Questions and answers on an antibody Fv against a plant O-methyltransferase dimerisation domain-containing protein

The target is a plant O-methyltransferase dimerisation domain-containing protein from Actinomycetes, and the stretch used here may be only one domain of it. The binder is an antibody Fv, made of a heavy-chain variable domain (HC) and a light-chain variable domain (LC). Every structure and every outcome described here is computed, and none has been measured at the bench. Residues are counted straight along each chain as shown, not by an antibody numbering scheme.

Target sequence: MTFNLQATRDVVEIITGGWRAQALYTAVKLGLPDHVEAGRTTRSELAESAGVNEEGIQRLMRLLVAMGVFEGNGSTGYRNTEVSAALLDGPSPCATCACSTARSSTPPGDTPTTP

Starting design, HC then LC: VH: EVKLEESGGGLVQPGGSMKLSCAASGFTFSIKDFDWVRQSPEKGLEWVAEIHAPDDGGAIHYAESVKGRFTVSRDDSKSSVYLQMNSLRAEDTGIYYCSGNDQKYWGQGTLVTVSA VL: QVVLTQSPGIMSASPGEKVTITCSASSSVERMYWFQQKPGTSPKLWIYSASNLRSGVPARFRGSGSGTSYSLTISRMEAEDAATYYCQQRSNGLRTFGGGTKLEIK

Here is the predicted structure of the unmutated complex.
Amino acid sequence: MTFNLQATRDVVEIITGGWRAQALYTAVKLGLPDHVEAGRTTRSELAESAGVNEEGIQRLMRLLVAMGVFEGNGSTGYRNTEVSAALLDGPSPCATCACSTARSSTPPGDTPTTP
Amino acid sequence: EVKLEESGGGLVQPGGSMKLSCAASGFTFSIKDFDWVRQSPEKGLEWVAEIHAPDDGGAIHYAESVKGRFTVSRDDSKSSVYLQMNSLRAEDTGIYYCSGNDQKYWGQGTLVTVSA
Amino acid sequence: QVVLTQSPGIMSASPGEKVTITCSASSSVERMYWFQQKPGTSPKLWIYSASNLRSGVPARFRGSGSGTSYSLTISRMEAEDAATYYCQQRSNGLRTFGGGTKLEIK
């Protein structure tokens, strides 16, 4: 029985869950799925419409793309997936859950809304 | 403040070559895309080429009218974008603008005149 | 290759008048942009993604449309709005401009 292998995977999933939840919370707070759905899709367009700096959008969106939440890139434009589409129109059960989890489990860190 | 400044324009004979430069400052160059756009009285504004941010894969696209003759490039160490123009024609005459960050910022333009 | 046709090519408006400039595409486009250019200056991005005003653009401006038909509207003409306006589309990694509409103040 390989206790350390499975336990190690469980610990990593727990540790990284906080950062993923915070990223999702920030996406919902900034309305990024709704902006993308409305056609504001490039890094520059998202930064302007959400009122945040472009470096922050670049970092956040790269993480969200790596998590499978969005597709694309800042030069060509981002696209919603089924995951981010579940967050459309703000206070859905999925969006509400993501926000609640992020507040309780993620330590303070840089977001696109703070330099 | 963001600043784009084109240089390298002038008079050139048909069939000749010319290289334009665009020096950029005031933003993080590596996450910015850039375009070349030209303007003439006959055609108005005409998009020429784009180069994406390296962080986004660095894709390059050209207008059909210049494909095969023009080459766009960037040098991040000098925060500069270039347009190499070969086999120039009279219809390439115009003011060439460098624009950056999804065309949010524009330089003042540099005049290119292709004439015998 | 998408061709954009702007209408009218030139027009005049008195202060306070509503102005509408149109941009028709030869086929459906993914994104539409508007630029303002005054004589002796570079173009300025004015409206992005059909309807979003660039920061600093007066609220009297409005962009609208989809598919092949787009418009820029000024609810109440001001002298400072006199300029040439260009639409620009982006589709399949390529951009094309319309021919421009010169807007003059009466």

In its modelled pose, the starting design sits across target helices carrying Arg43 to Ser49 and Glu54 to Arg62, and across two loops, Gly39 to Thr42 and Asn73 to Thr76. The site is highly charged. HC Asp56, in CDR-H2, forms a salt bridge with target Arg43 and hydrogen bonds with Gln58 and Ser75. HC Lys32 pairs with target Glu54, and HC Lys104 with Glu48 and Glu54. On the other side, LC Arg54 pairs with target Glu48, LC Tyr48 lies against Arg40, Glu45 and Glu48, and LC Arg31 hydrogen-bonds to Thr41. In each trial below, the parent sequence is the best design so far, beginning with this one.

Q: Trial 1. I would appreciate it if you could let me know whether the LC asparagine 52 to tyrosine substitution tends to improve or spoil predicted binding to the target.

A: It seems to do neither; the prediction is about level, and the parent sequence stays as it was. LC Asn52, in CDR-L2, hydrogen-bonds to target Arg40 and rests against it. Tyr52 loses that hydrogen bond but still lies against Arg40 and also reaches Ser49. A likely reading is that the ring's extra contact area makes up for the lost polar contact.

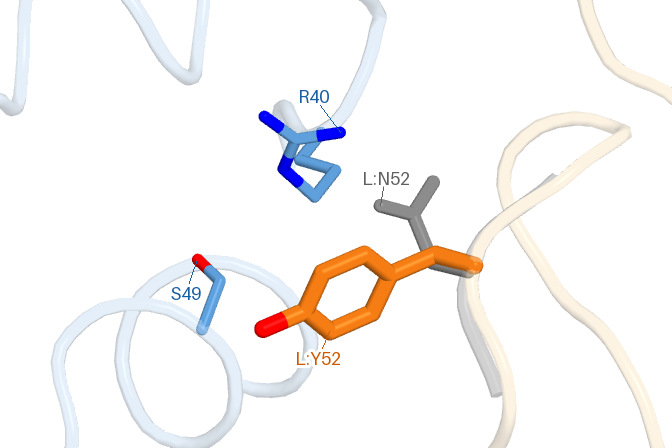
Close-up of LC asparagine 52 to tyrosine, with the old side chain in gray, the new one in orange and target Arg40 and Ser49 in blue. In every panel, a dashed line is a polar contact in that particular model; some don't hold up in repeat predictions, and the text doesn't count them.

Q: Trial 2. Is the binder predicted to bind the target better with HC aspartate 56 to proline and HC aspartate 102 to glutamate?

A: No, far worse, so the parent sequence is kept. HC Asp56 holds target Arg43 by a salt bridge and also contacts Gln58 and the Asn73 to Ser75 loop. HC Asp102, in CDR-H3, hydrogen-bonds to Thr42, though it also sits near the like-charged Glu45. The model cannot place the variant reliably, so its new contacts cannot be read. Proline has no charge to offer Arg43, which may account for much of the loss, but the two substitutions are not separated.

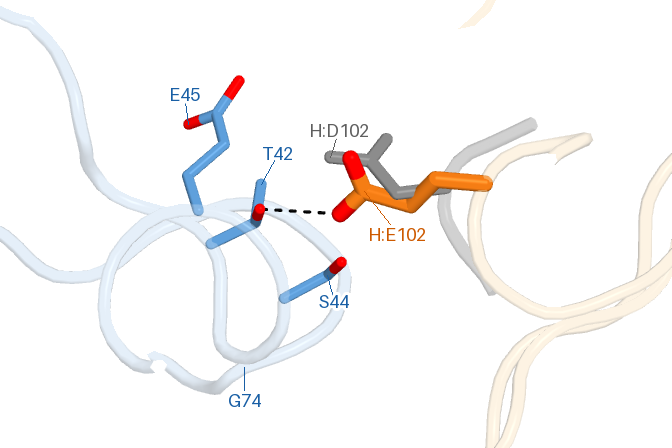
Close-up of HC aspartate 102 to glutamate, with target Thr42, Ser44, Glu45 and Gly74.

Q: Trial 3. Could you kindly advise me whether HC aspartate 56 to phenylalanine, together with LC leucine 53 to isoleucine, weakens or strengthens the predicted grip of this binder on the target?

A: It weakens it, by a large margin in the prediction, and the parent sequence does not change. Asp56 has the same charged and polar partners as before, while LC Leu53, in CDR-L2, only just approaches target Glu48. No trustworthy pose comes out for the pair. Phenylalanine is nonpolar and cannot replace the salt bridge to Arg43, so position 56 is the likelier source of trouble, though the pairing leaves this unproven.

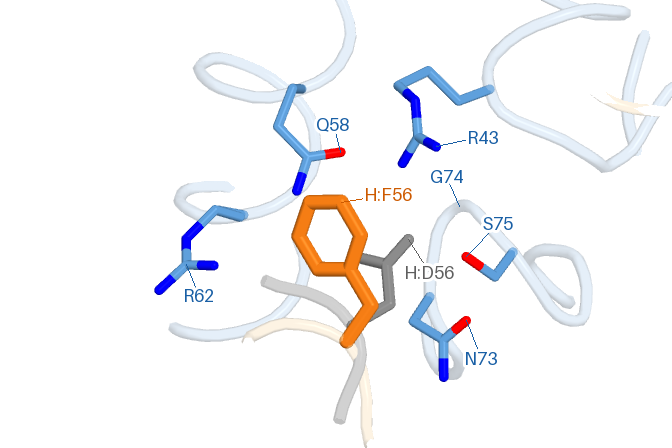
Close-up of HC aspartate 56 to phenylalanine, the variant laid onto the earlier design's pose, with target Arg43, Gln58, Arg62, Asn73, Gly74 and Ser75.

Q: Trial 4. What's the predicted binding outcome of HC aspartate 33 to glutamate with HC lysine 104 to phenylalanine?

A: A large reduction, according to the prediction, and the parent sequence carries on. HC Asp33, in CDR-H1, has only marginal contact with target Arg43 and Ser75 at this stage. HC Lys104, in CDR-H3, forms salt bridges with Glu48 and Glu54. The variant's placement is too uncertain to show what replaces them. A bulky nonpolar ring is a poor match for two glutamates, which is a plausible cause, but the longer acid at position 33 may matter too.

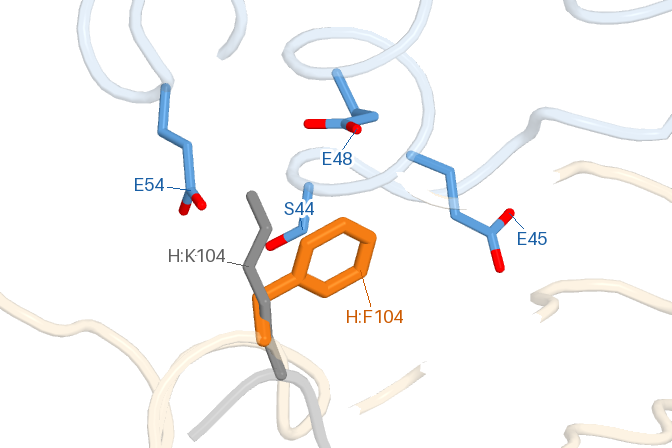
Close-up of HC lysine 104 to phenylalanine, with target Ser44, Glu45, Glu48 and Glu54.

Q: Trial 5. Is tighter or looser binding predicted after HC aspartate 56 to serine and HC aspartate 102 to glycine?

A: Looser, and by a wide margin in the model, so the parent sequence remains. Asp56 again gives up its place beside Arg43, Gln58 and Ser75, and Asp102 its hydrogen bond to Thr42. The model settles on no dependable arrangement for the variant. Serine is polar but uncharged, so the missing salt bridge to Arg43 is a reasonable suspect. Glycine 102, having no side chain, could add to the damage.

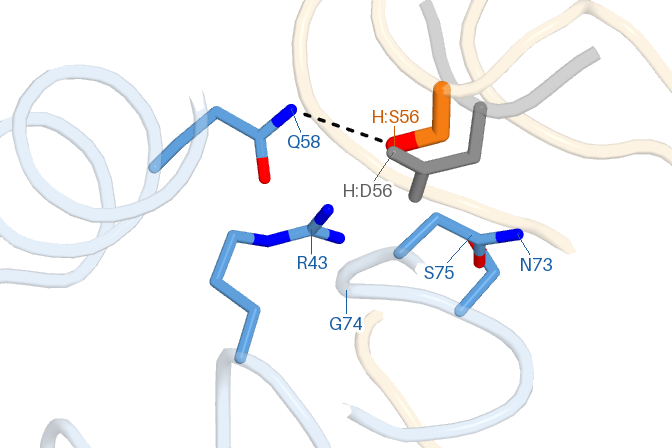
Close-up of HC aspartate 56 to serine, with target Arg43, Gln58, Asn73, Gly74 and Ser75.

Q: Trial 6. I would be grateful to know whether the HC alanine 53 to isoleucine substitution tends to improve or spoil predicted binding.

A: It tends to improve it, by the model's estimate, and the variant becomes the new parent sequence. HC Ala53, in CDR-H2, makes a hydrogen bond to target Ser75 through its own backbone. Ile53 loses this and merely comes near Arg43, Gln58 and Ser75. The clearer gain is next door, where HC Asp33 now forms a salt bridge with Arg43 and a hydrogen bond with Ser75. That new charge pairing probably helps more than anything isoleucine touches itself. A few contacts are lost elsewhere, including HC Ile31 against Arg43.

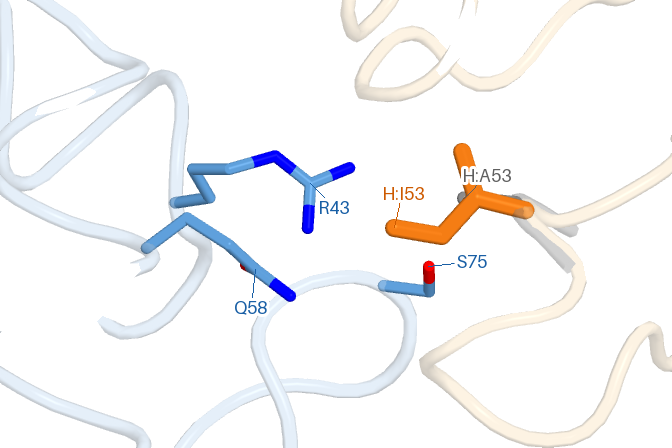
Close-up of HC alanine 53 to isoleucine, with target Arg43, Gln58 and Ser75.

Q: Trial 7. Does the binder bind the target better, by prediction, with HC aspartate 33 to leucine and LC tyrosine 48 to serine?

A: No, far worse, and the parent sequence with Ile53 is retained. Asp33 now pairs with target Arg43 and bonds to Ser75, while LC Tyr48, a framework residue, covers Arg40, Glu45 and Glu48. The variant yields no pose worth reading in detail. Leucine cannot form a salt bridge with Arg43, which may explain part of the fall. Serine is also much smaller than tyrosine, and the trial cannot divide the blame.

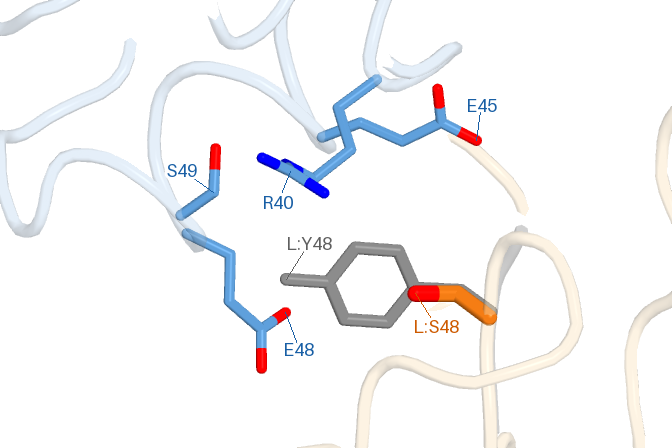
Close-up of LC tyrosine 48 to serine, the variant laid onto the earlier design's pose, with target Arg40, Glu45, Glu48 and Ser49.

Q: Trial 8. Would HC aspartate 56 to glutamine, alongside LC serine 49 to asparagine, weaken or strengthen the predicted grip on the target?

A: It weakens it severely, as modelled, and the parent sequence is unchanged. Asp56 still holds Arg43, and its side chain also hydrogen-bonds to the backbone of target Gly74 and Ser75. LC Ser49, in CDR-L2, hydrogen-bonds to the backbone of Gly39. How the variant would sit is left unresolved. Glutamine is polar but carries no charge, so losing the pairing with Arg43 again fits the result, with the change at LC 49 as a possible contributor.

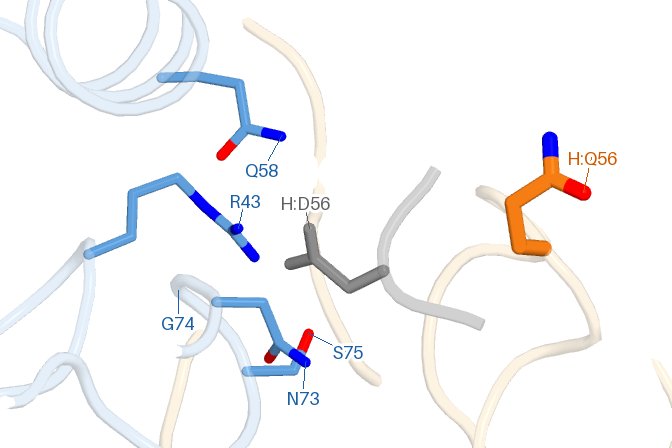
Close-up of HC aspartate 56 to glutamine, the variant laid onto the earlier design's pose, with target Arg43, Gln58, Asn73, Gly74 and Ser75.

Q: Trial 9. What's the predicted binding outcome of HC aspartate 56 to proline with LC leucine 53 to asparagine?

A: A steep reduction in the prediction, leaving the parent sequence in place. Asp56 has the same role at Arg43 and the Asn73 to Ser75 loop, and LC Leu53 still does little more than approach Glu48. The variant's interface cannot be modelled with any certainty. Since proline can neither carry the charge nor make the side-chain hydrogen bonds, it is the likelier culprit, but asparagine 53 was not tested alone.

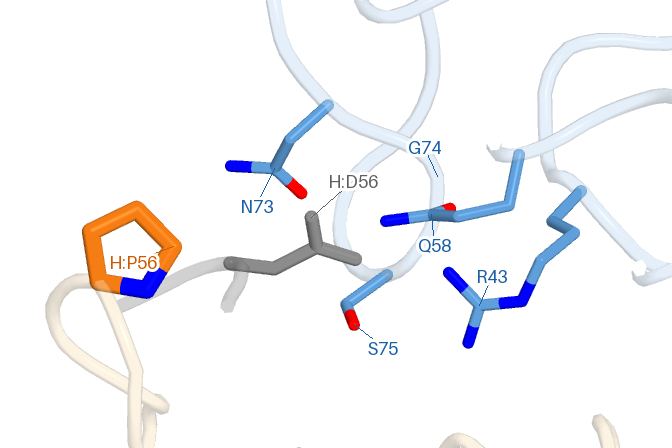
Close-up of HC aspartate 56 to proline, the variant laid onto the earlier design's pose, with target Arg43, Gln58, Asn73, Gly74 and Ser75.

Q: Trial 10. Tighter or looser predicted binding after HC isoleucine 53 to threonine and HC lysine 104 to asparagine?

A: Neither, really; the two are predicted to be about equal, and the parent sequence stays. Thr53, like Ile53, makes only slight contact, near Arg43 and Ser75. Lys104 has a salt bridge with Glu48 and hydrogen bonds at Ser44, whereas Asn104 hardly reaches Ser44. HC Asp102 meanwhile gains a hydrogen bond to Ser44 and contact with Thr42, which may offset some of the loss. The contacts do not fully explain why losing the salt bridge costs so little here.

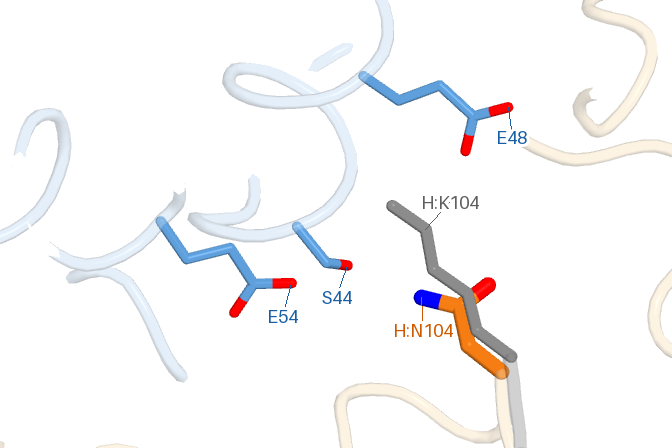
Close-up of HC lysine 104 to asparagine, with target Ser44, Glu48 and Glu54.

Q: Trial 11. Could you let me know whether the LC asparagine 92 to glycine substitution tends to improve or spoil predicted binding?

A: It seems to do neither, by the model's reckoning, and the parent sequence is kept. LC Asn92 lies in CDR-L3 but has no steady contact with the target, and neither does Gly92. Removing a side chain that touches nothing would be expected to change little.

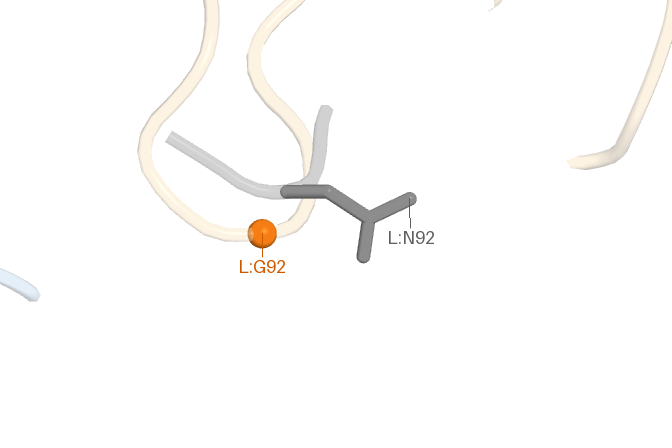
Close-up of LC asparagine 92 to glycine, with no target residue close enough to be drawn.

Q: Trial 12. Does the binder bind the target better, by prediction, with HC aspartate 102 to tyrosine and LC arginine 31 to histidine?

A: No, worse, so the parent sequence holds. Asp102 gives up its hydrogen bond to Thr42, and Tyr102 rests against that residue instead. LC Arg31, in CDR-L1, has a salt bridge with target Glu45 and hydrogen bonds to Thr41 and the backbone of Thr76; His31 keeps only faint contact with Gly39 and Thr41. Histidine is mostly uncharged at neutral pH, so the lost pairing with Glu45 is a likely factor, though tyrosine 102 may share in it.

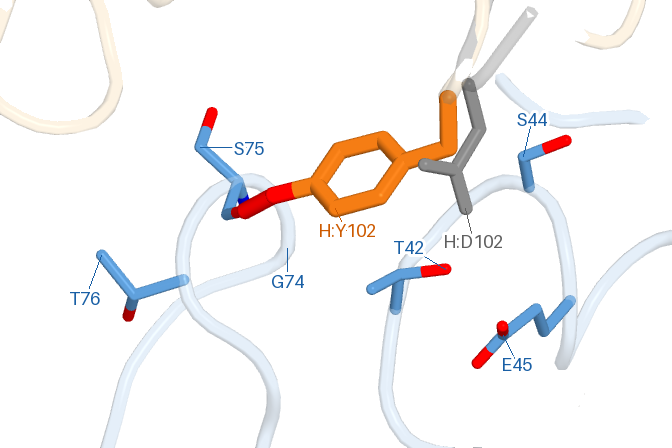
Close-up of HC aspartate 102 to tyrosine, with target Thr42, Ser44, Glu45, Gly74, Ser75 and Thr76.

Q: Trial 13. Would HC aspartate 55 to glutamate, along with HC asparagine 101 to serine, weaken or strengthen the predicted grip of this binder?

A: It strengthens it, the model suggests, and both substitutions enter the parent sequence. HC Asp55, in CDR-H2, forms a salt bridge with target Arg62. Glu55 keeps that and adds a hydrogen bond and closer contact with Gln58, as might be expected of a longer side chain with the same charge. In CDR-H3, Ser101 keeps the hydrogen bond to Glu54 and adds one from its backbone to Ser44. The share owed to each is unknown.

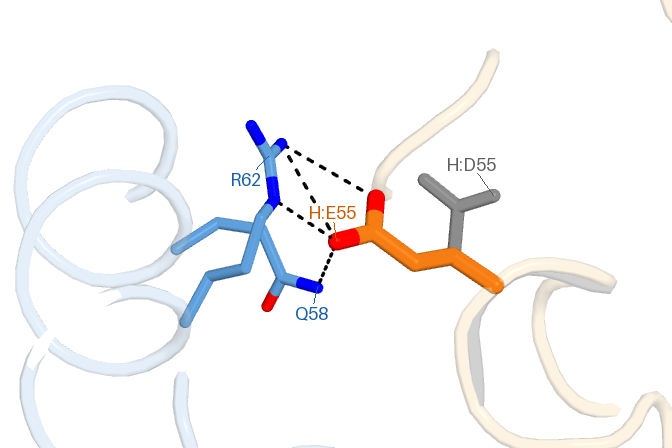
Close-up of HC aspartate 55 to glutamate, with target Gln58 and Arg62.

Q: Trial 14. What's the predicted binding outcome of HC glutamine 103 to glutamate with LC arginine 31 to lysine?

A: An improvement, by prediction, and the pair joins the parent sequence. HC position 103, in CDR-H3, has no steady target contact before or after. Lys31 keeps the salt bridge with Glu45 and the hydrogen bond to Thr41, and trades a bond to the backbone of Thr76 for one to the backbone of Gly39. Keeping a positive charge beside Glu45 suits this spot, but the contacts do not show why lysine should surpass arginine, and glutamate 103 cannot be ruled out as a contributor.

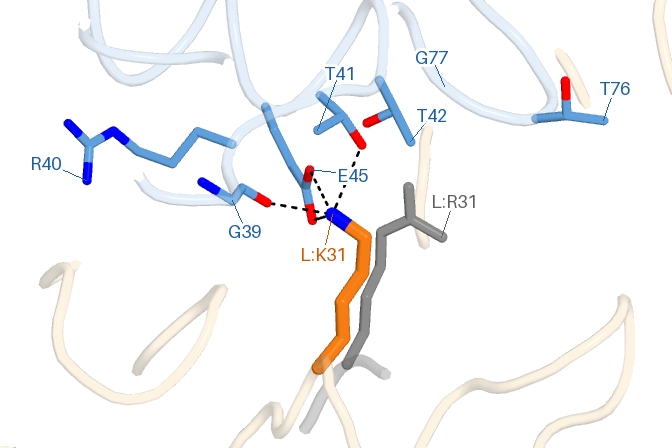
Close-up of LC arginine 31 to lysine, with target Gly39, Arg40, Thr41, Thr42, Glu45, Thr76 and Gly77.

Q: Trial 15. Tighter or looser predicted binding after HC isoleucine 53 to leucine and LC serine 49 to glycine?

A: Looser, and far so in the prediction, which leaves the parent sequence untouched. Ile53 has only light contact with Arg43, Gln58 and Ser75, and leucine is much like it in size and polarity, so the contacts do not explain a large loss there. LC Ser49 hydrogen-bonds to the backbone of Gly39, and glycine has no side chain to do so. That may be part of the answer, but the model gives no firm pose to check it against.

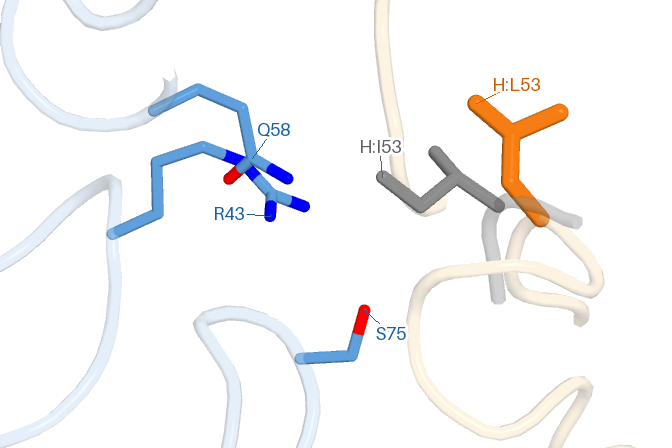
Close-up of HC isoleucine 53 to leucine, the variant laid onto the earlier design's pose, with target Arg43, Gln58 and Ser75.

Q: Which design comes out best overall?

A: The parent sequence as it stood after trial 14. It carries HC alanine 53 to isoleucine, aspartate 55 to glutamate, asparagine 101 to serine and glutamine 103 to glutamate, plus LC arginine 31 to lysine. It is predicted to bind far better than the starting design, though whether it binds at all is untested.

Best design, HC then LC: VH: EVKLEESGGGLVQPGGSMKLSCAASGFTFSIKDFDWVRQSPEKGLEWVAEIHIPEDGGAIHYAESVKGRFTVSRDDSKSSVYLQMNSLRAEDTGIYYCSGSDEKYWGQGTLVTVSA VL: QVVLTQSPGIMSASPGEKVTITCSASSSVEKMYWFQQKPGTSPKLWIYSASNLRSGVPARFRGSGSGTSYSLTISRMEAEDAATYYCQQRSNGLRTFGGGTKLEIK

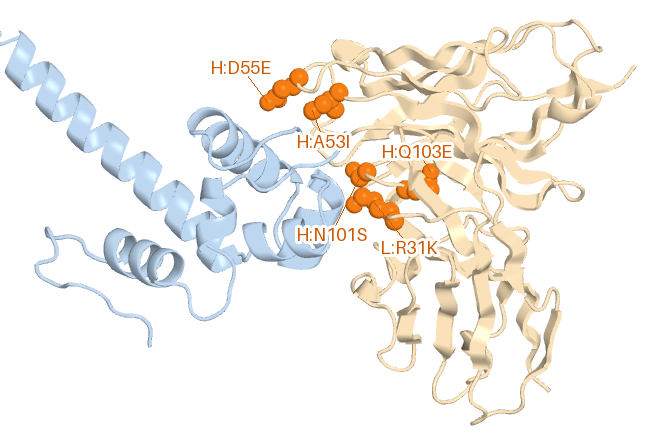
The whole final complex, with the target in pale blue, the binder in pale orange and the side chains that differ from the start as orange spheres.

Q: What does this target want from a binder?

A: The predictions favor matching its charges. Target Arg43 and Arg62 call for acids. HC Asp56 looks most important: proline, phenylalanine, serine and glutamine there all fall in far weaker predicted pairs, though never tested alone. An aspartate at HC 33 is also favored, since glutamate and leucine both appear in poor pairs, and glutamate at HC 55 belongs to an improving one.

Target Glu45, Glu48 and Glu54 call for positive side chains. At LC 31, lysine sits in an improving pair and histidine in a worse one. HC Lys32 pairs with Glu54 throughout and was never varied. HC Lys104 pairs with Glu48, yet asparagine there is tolerated in one pair, while phenylalanine appears in a far worse one.

Smaller details count as well. Isoleucine at HC 53 is the one gain isolated to a single substitution; threonine is tolerated in a pair, and leucine sits in a failing one. The predictions also favor keeping HC Asp102, LC Tyr48 and LC Ser49, since every change there falls in a losing pair. LC 52 and LC 92 appear more forgiving, each having taken one substitution alone with little predicted effect. What to avoid, above all, is putting uncharged side chains where the binder meets Arg43.